# Mutating a minibinder against barrier-to-autointegration factor

The target was barrier-to-autointegration factor, a small DNA-binding protein of animals.

Target sequence: MTTSQKHRDFVAEPMGEKPVGSLAGIGDVLSKRLEERGFDKAYVVLGQFLVLRKDEDLFREWLKDTCGANAKQSRDCFGCLREWCDAFL

Starting binder sequence: PLEEQLETLSDSALLHFFQSLAVLASPSLAEEAKRLGKKAKRSREEAIEAVKELIELLLSSSD

In silico complex, binder last:
């Protein structure tokens, strides 16, 4: 499966202060749930990704537990953050 | 480069990012996070350096 336009847009530049919904895999429903738990900006989710040391299983499980992401959503979000970090970290 | 991301943040967002990382960091980093937090409040330049140092600690930690 090819990456989405949302994914390509996110990894094309520094994320700045973009909302959490800018991440691939994170739509309006998941965005609201993440915002309710204090993850309103993409950079806050980046912080969690770094704390989990970029581990795919740990990050995707955390995302599922935190906002109810399904397998596709959590895979897309992980891939988005990993590629962003490869480009900007 | 990390500097590019940090330069796009407002002063308040930069401190918010630091605080988010510090809250999520393991207890073994609590002393360093407190020291870096004081540094981060001195100036924008020191806030940028504090974030860079905290990220390095997070990525190098085996805790």
């Amino acid at each position: 499966m090819t990456t989405s336009q949302k994914h390509r847009d996110f990894v094309a530049e520094p994320m700045g202060e973009k909302p959490v919904g800018s991440l691939a895999g994170i739509g309006d429903v998941l965005s609201k749930r993440l915002e309710e738990r204090g993850f309103d900006k993409a950079y806050v989710v980046l912080g969690q990704f770094l704390v989990l040391r970029k581990d795919e299983d740990l990050f995707r499980e955390w995302l599922k537990d935190t906002c109810g992401a399904n397998a596709k959503q959590s895979r897309d979000c992980f891939g988005c953050l990993r590629e962003w970090c490869d480009a900007f970290l | 480069p990390l500097e590019e991301q940090l330069e796009t943040l407002s002063d308040s967002a930069l401190l918010h990012f630091f605080q988010s990382l510090a809250v999520l960091a393991s207890p073994s980093l609590a002393e360093e996070a407190k020291r870096l937090g004081k540094k981060a409040k001195r100036s924008r330049e020191e806030a940028i350096e504090a974030v860079k140092e905290l990220i390095e600690l997070l990525l190098s930690s085996s805790d």

The site on the target combined helical residues (Y43, V44, L46, G47, Q48, L50, V51, W84, F88) with loop residues (P14 through E17, F39, D40, R53, L89). In the starting design, binder helix 1 lay against target P14 through G16, W84, F88 and L89. Helix 2 ran across target E17, Y43, G47, Q48 and V51, and helix 4 met target L50, V51 and R53.

All structures and outcomes here were computed rather than measured, with each effect on binding judged from a predicted interface.

## Trial 1: E to R at position 4

The predicted consequence of E to R at position 4 was a large gain in complex formation. In helix 1, E4 had only grazed target P14 and F88, whereas R4 rested against P14. The long arginine stem may have suited the proline ring, or shedding the negative charge may have been what mattered. The variant became the working design.

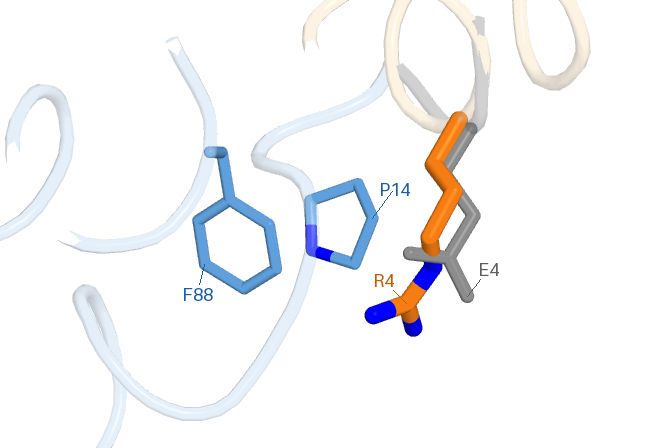
E to R at position 4, with the old side chain in gray, the new one in orange, and target P14 and F88 in blue. These views use one predicted model apiece and draw its polar contacts as dashes; the text follows the consensus of the predictions, so the two can differ.

## Trial 2: A to I at position 13

For the variant with A to I at position 13, predicted affinity fell far below that of the working design. A13, in helix 2, had sat against target E17 and Y43, but with isoleucine the binder could not be placed reliably. A branched side chain probably did not fit where a methyl group had. Alanine stayed.

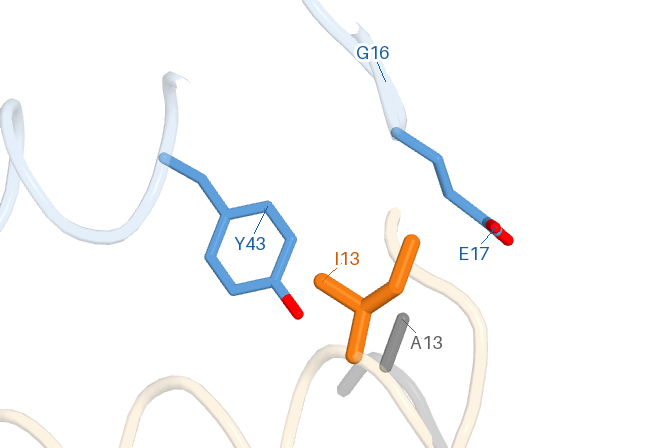
A to I at position 13, with target G16, E17 and Y43.

## Trial 3: S to A at position 20

For S to A at position 20, the predicted outcome was a loss of affinity. Both residues only brushed target V44 from helix 2, so the contacts did not explain why removing the hydroxyl hurt. Serine was retained.

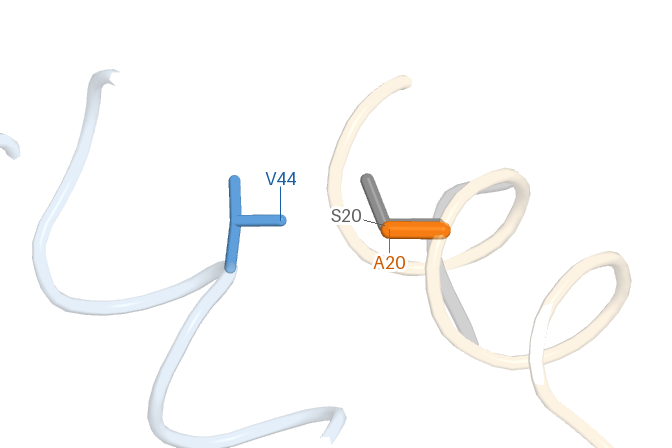
S to A at position 20, with target V44.

## Trial 4: Q to Y at position 5

Introduced into the binder, Q to Y at position 5 severely compromised predicted affinity. Q5, in helix 1, had hydrogen-bonded to the backbone of target M15 and G16 while lying against M15 and W84. Tyrosine covered target P14, M15, G16 and W84 and kept the bond to G16, but lost the bond to M15. Binder L9 also came away from target Y43. The glutamine amide apparently matched this stretch of backbone in a way that aromatic packing could not replace. The mutation was dropped.

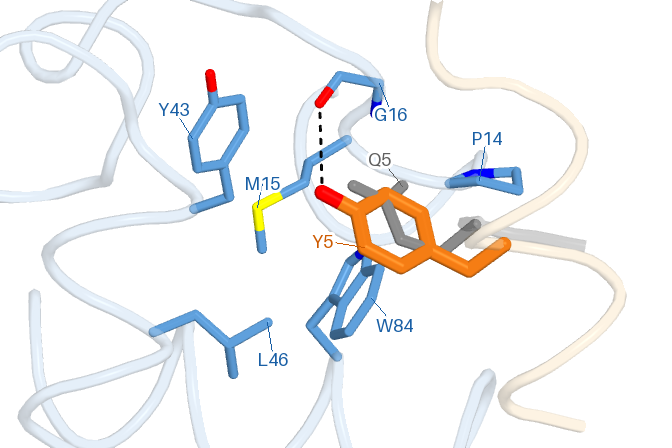
Q to Y at position 5, with target P14, M15, G16, Y43, L46 and W84.

## Trial 5: L to M at position 2

With L to M at position 2, the binder was predicted to outperform the working design. L2, in helix 1, had leaned on target L89. Methionine reached target W84 and preserved the backbone-to-backbone hydrogen bond with target F88. Its flexible, sulfur-bearing chain plausibly fitted against the indole ring more easily than branched leucine could. M2 joined the working design.

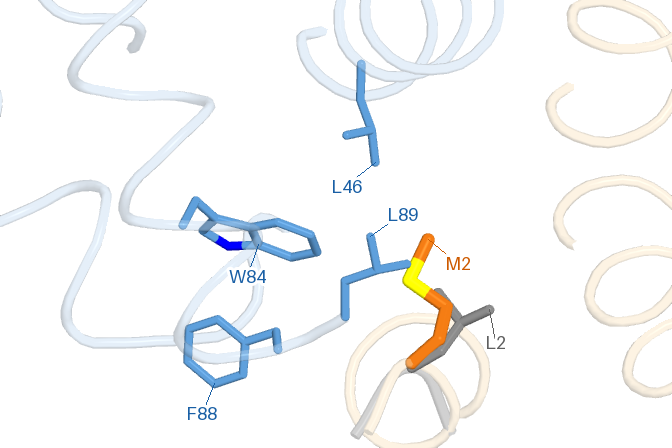
L to M at position 2, with target L46, W84, F88 and L89.

## Trial 6: L to M at position 9 and L to I at position 58

I counted L to M at position 9 with L to I at position 58 as a predicted win for binding. In the loop after helix 1, L9 had touched target G16 and Y43, while M9 kept only Y43. In helix 4, I58 held on to target V51 but lacked the backbone hydrogen bond that L58 had made to target R53. Elsewhere, binder L24 gained target G47 and lost V51, and binder F17 lost target L46.

These contacts offered no clear reason for the gain, and neither mutation could be credited alone. Both were carried forward.

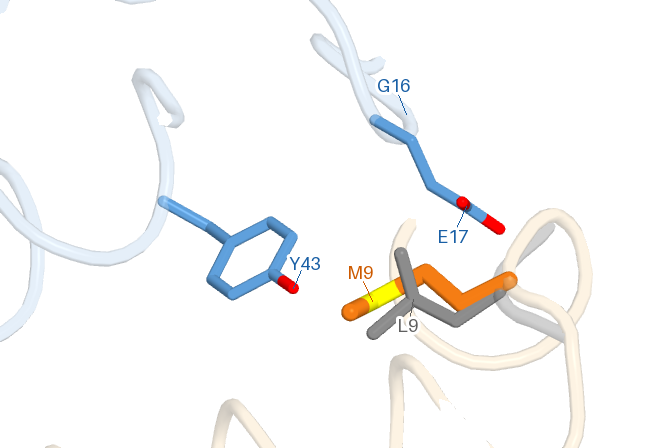
L to M at position 9, with target G16, E17 and Y43.

## Trial 7: A to L at position 13

A to L at position 13 brought a large loss in modelled complex formation. Leucine kept alanine's contacts with target E17 and Y43 and added G16. Binder F17, S20 and L21 picked up target L46, Y43 and L50, respectively. However, binder M2 left target W84, and binder Q5 lost both its packing and its hydrogen bond at target M15. The extra bulk seemed to shift the binder at the expense of helix 1, consistent with the poor result for isoleucine. The mutation was not kept.

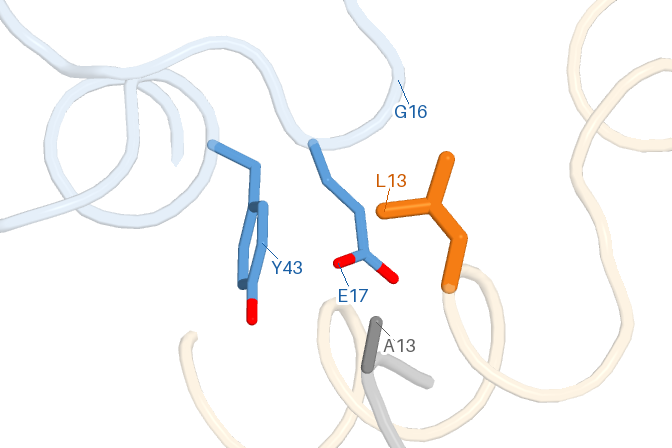
A to L at position 13, with target G16, E17 and Y43.

## Trial 8: D to Y at position 63

For the variant with D to Y at position 63, predicted affinity stayed about level. This was the binder's last residue, and neither side chain made lasting contact with the target, which probably explained why trading a charge for a ring mattered little. D63 remained.

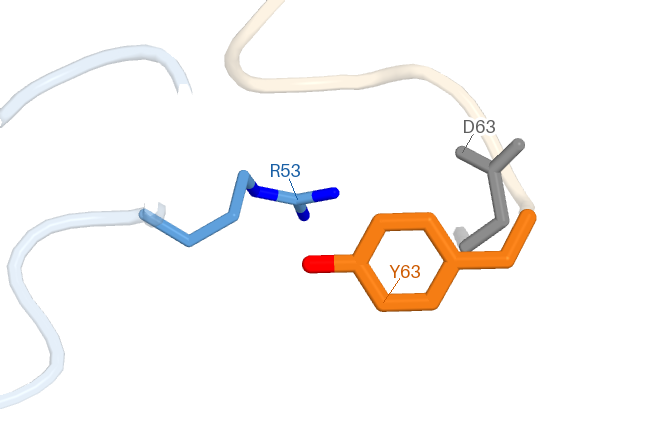
D to Y at position 63, with target R53.

## Trial 9: R to V at position 4

For R to V at position 4, the computed outcome was essentially no change in affinity. In the working design, R4 now only skimmed target P14 and F88, and valine skimmed P14. Since a short, neutral residue did about as well, the gain in trial 1 probably owed more to removing glutamate than to adding arginine. R4 was left in place.

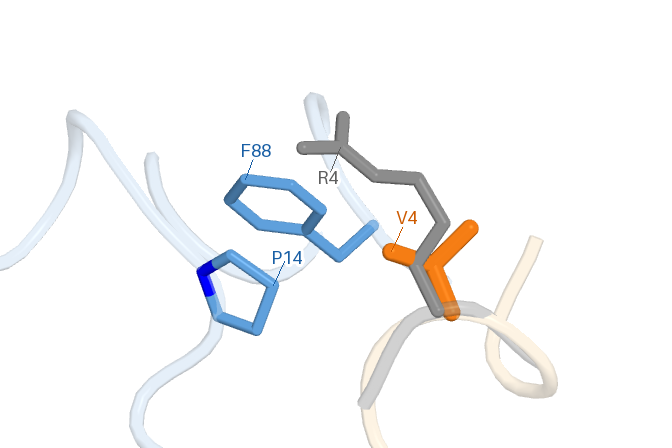
R to V at position 4, with target P14 and F88.

## Trial 10: M to S at position 9 and S to W at position 62

Introduced together, M to S at position 9 and S to W at position 62 sharply reduced expected affinity. M9 had rested on target Y43, and S62, in the binder's tail, had only brushed target R53. The variant gave no dependable bound arrangement. Losing hydrophobic cover on target Y43 was a plausible cause, but interference from the bulky tryptophan could not be excluded. Neither mutation was kept.

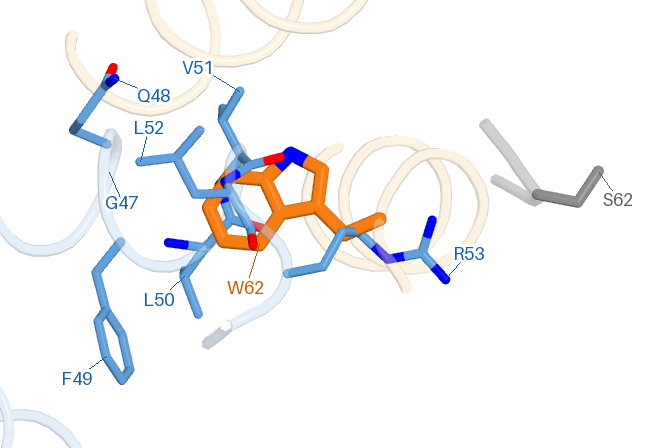
S to W at position 62, with the variant overlaid on the earlier design's pose and target G47 through R53 drawn.

## Trial 11: P to Q at position 1

With P to Q at position 1, the binder was predicted to perform much like the working design. Either residue made only glancing contact with target F88 and L89, suggesting that this end position contributed little. Proline stayed.

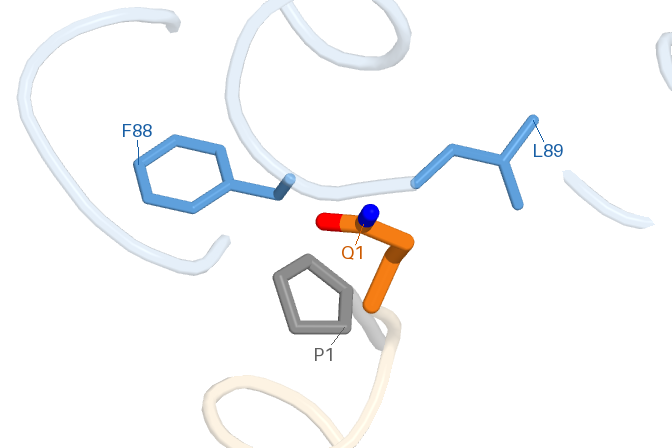
P to Q at position 1, with target F88 and L89.

## Trial 12: A to I at position 13

I counted A to I at position 13, now tried alongside binder M2, M9 and I58, as a heavy predicted loss for binding. Alanine had still nestled against target E17 and Y43, and isoleucine again left the binder without a reliable placement. The intervening mutations had evidently made no room for it, so A13 was retained.

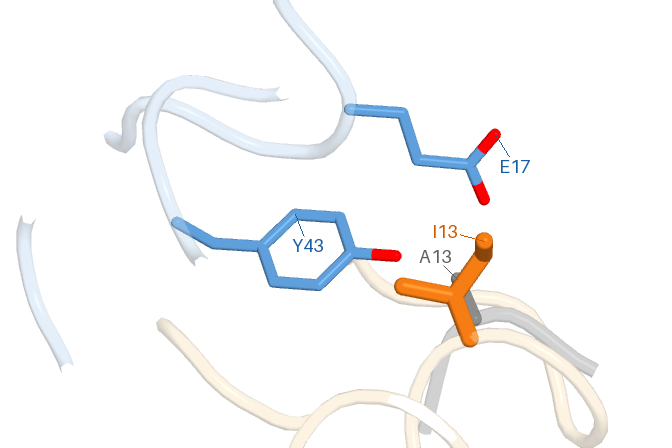
A to I at position 13, with target E17 and Y43.

## Trial 13: R to K at position 4 and L to F at position 24

R to K at position 4 with L to F at position 24 made no appreciable difference to predicted complex formation. Lysine preserved the positive charge and the faint contact with target P14 and F88. In helix 2, L24 had lain against target F39, G47 and Q48, whereas phenylalanine met Q48 and V51. Binder F17 and L21 gained target L46 and L50, respectively, and the backbone of binder I58 bonded to target R53. The new contacts may simply have offset those lost. The working design was unchanged.

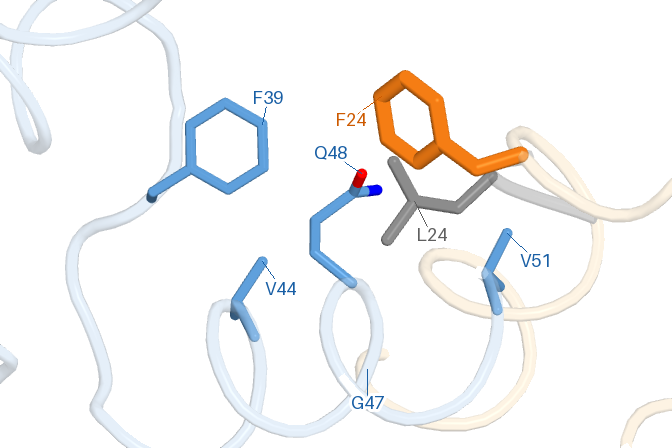
L to F at position 24, with target F39, V44, G47, Q48 and V51.

## Trial 14: L to H at position 24 and S to R at position 62

For the variant with L to H at position 24 and S to R at position 62, computed affinity held roughly steady. Histidine touched target F39, Q48 and V51, giving up G47, and its polar ring hydrogen-bonded to Q48. R62, like serine, hardly reached target R53. Binder F17 gained target L46, while binder L59 lost target L50. The added hydrogen bond brought no net predicted benefit in this pairing, and neither mutation was adopted.

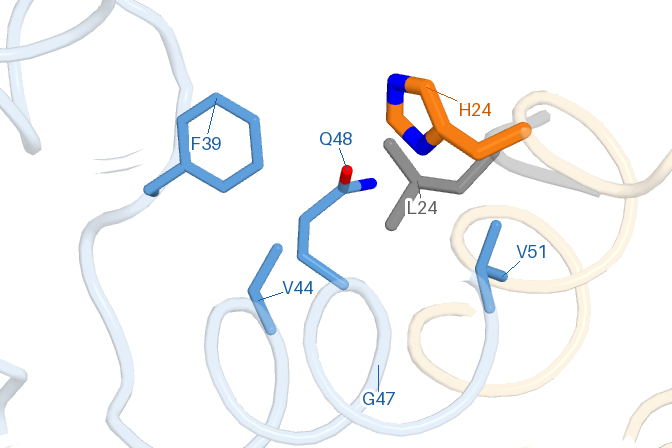
L to H at position 24, with target F39, V44, G47, Q48 and V51.

## Trial 15: L to K at position 24

For L to K at position 24, the prediction was little or no change in affinity. Lysine kept target F39 and Q48 and exchanged G47 for V51, while the backbone of binder I58 gained a hydrogen bond to target R53. The position was probably exposed enough for lysine's hydrocarbon stem to pack with its charge in solvent. Leucine remained.

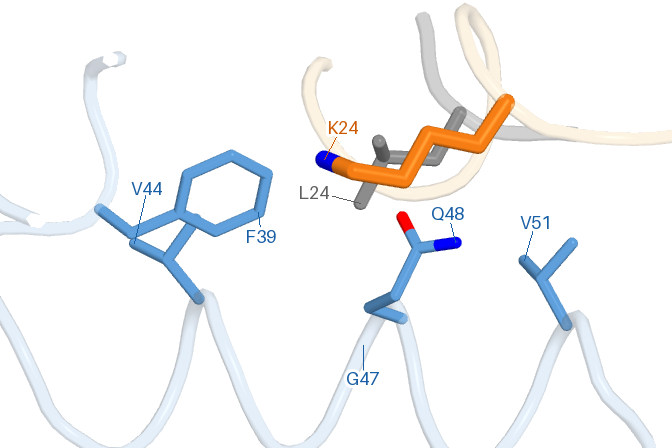
L to K at position 24, with target F39, V44, G47, Q48 and V51.

## Trial 16: L to T at position 21

Introduced into helix 2, L to T at position 21 roughly conserved modelled affinity. Threonine sat against target G47 as leucine had. Binder F17 gained target L46 and binder I58 gained its backbone bond to target R53, while binder L24 and L59 lost target G47 and L50, respectively. A smaller, more polar residue seemed sufficient opposite this glycine, but L21 was retained.

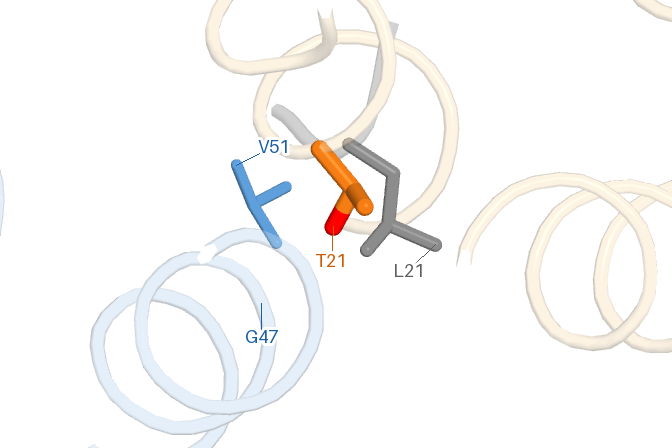
L to T at position 21, with target G47 and V51.

## Trial 17: D to P at position 63

I counted D to P at position 63 as neutral for predicted binding. Aspartate had made no persistent contact, and proline only grazed target R53. As with tyrosine, the chain end appeared too peripheral to matter. The mutation was not carried forward.

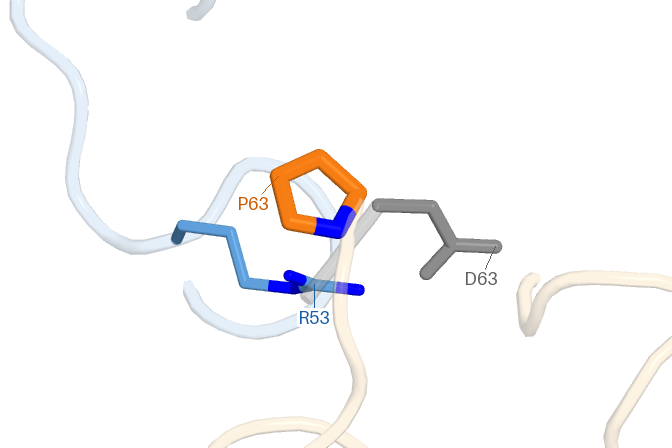
D to P at position 63, with target R53.

## The final design

The best design overall was the one from trial 6. It carried L to M at position 2, E to R at position 4, L to M at position 9 and L to I at position 58. Its interface was modelled with confidence, and its predicted binding ranked far above that of the start.

Final binder sequence: PMERQLETMSDSALLHFFQSLAVLASPSLAEEAKRLGKKAKRSREEAIEAVKELIELILSSSD

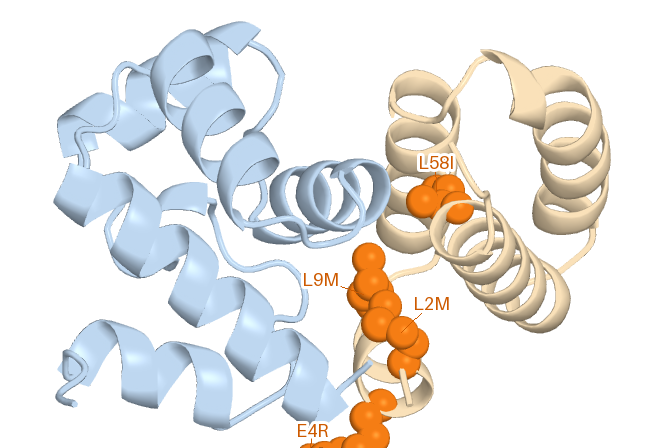
The whole final complex, with the target in pale blue, the binder in pale orange and the side chains that differ from the start as orange spheres.

## What this target wanted from a binder

In binder helix 1, the predictions favored glutamine at position 5, bonded to the backbone of target M15 and G16, and methionine at position 2, reaching target W84. Around target E17 and Y43, they favored a small alanine at position 13, with hydrophobic methionine at position 9, although that position was only varied in paired mutations. They also preferred serine to alanine at position 20, for no evident structural reason.

Several untested binder residues completed the modelled interface. S10 hydrogen-bonded to target E17, H16 and F17 lay against target Y43, with H16 also bonding to it, and the backbones of L59 and S61 engaged target R53. Aliphatic residues at binder positions 55, 58 and 59 covered target L50 and V51.

Binder positions 1, 21, 24 and 63 tolerated the replacements tried without predicted gain, and position 4 accepted arginine, valine or, in a paired mutation, lysine. The predictions argued most strongly against glutamate at position 4, tyrosine at position 5, added bulk at position 13, and serine at position 9 combined with tryptophan at position 62.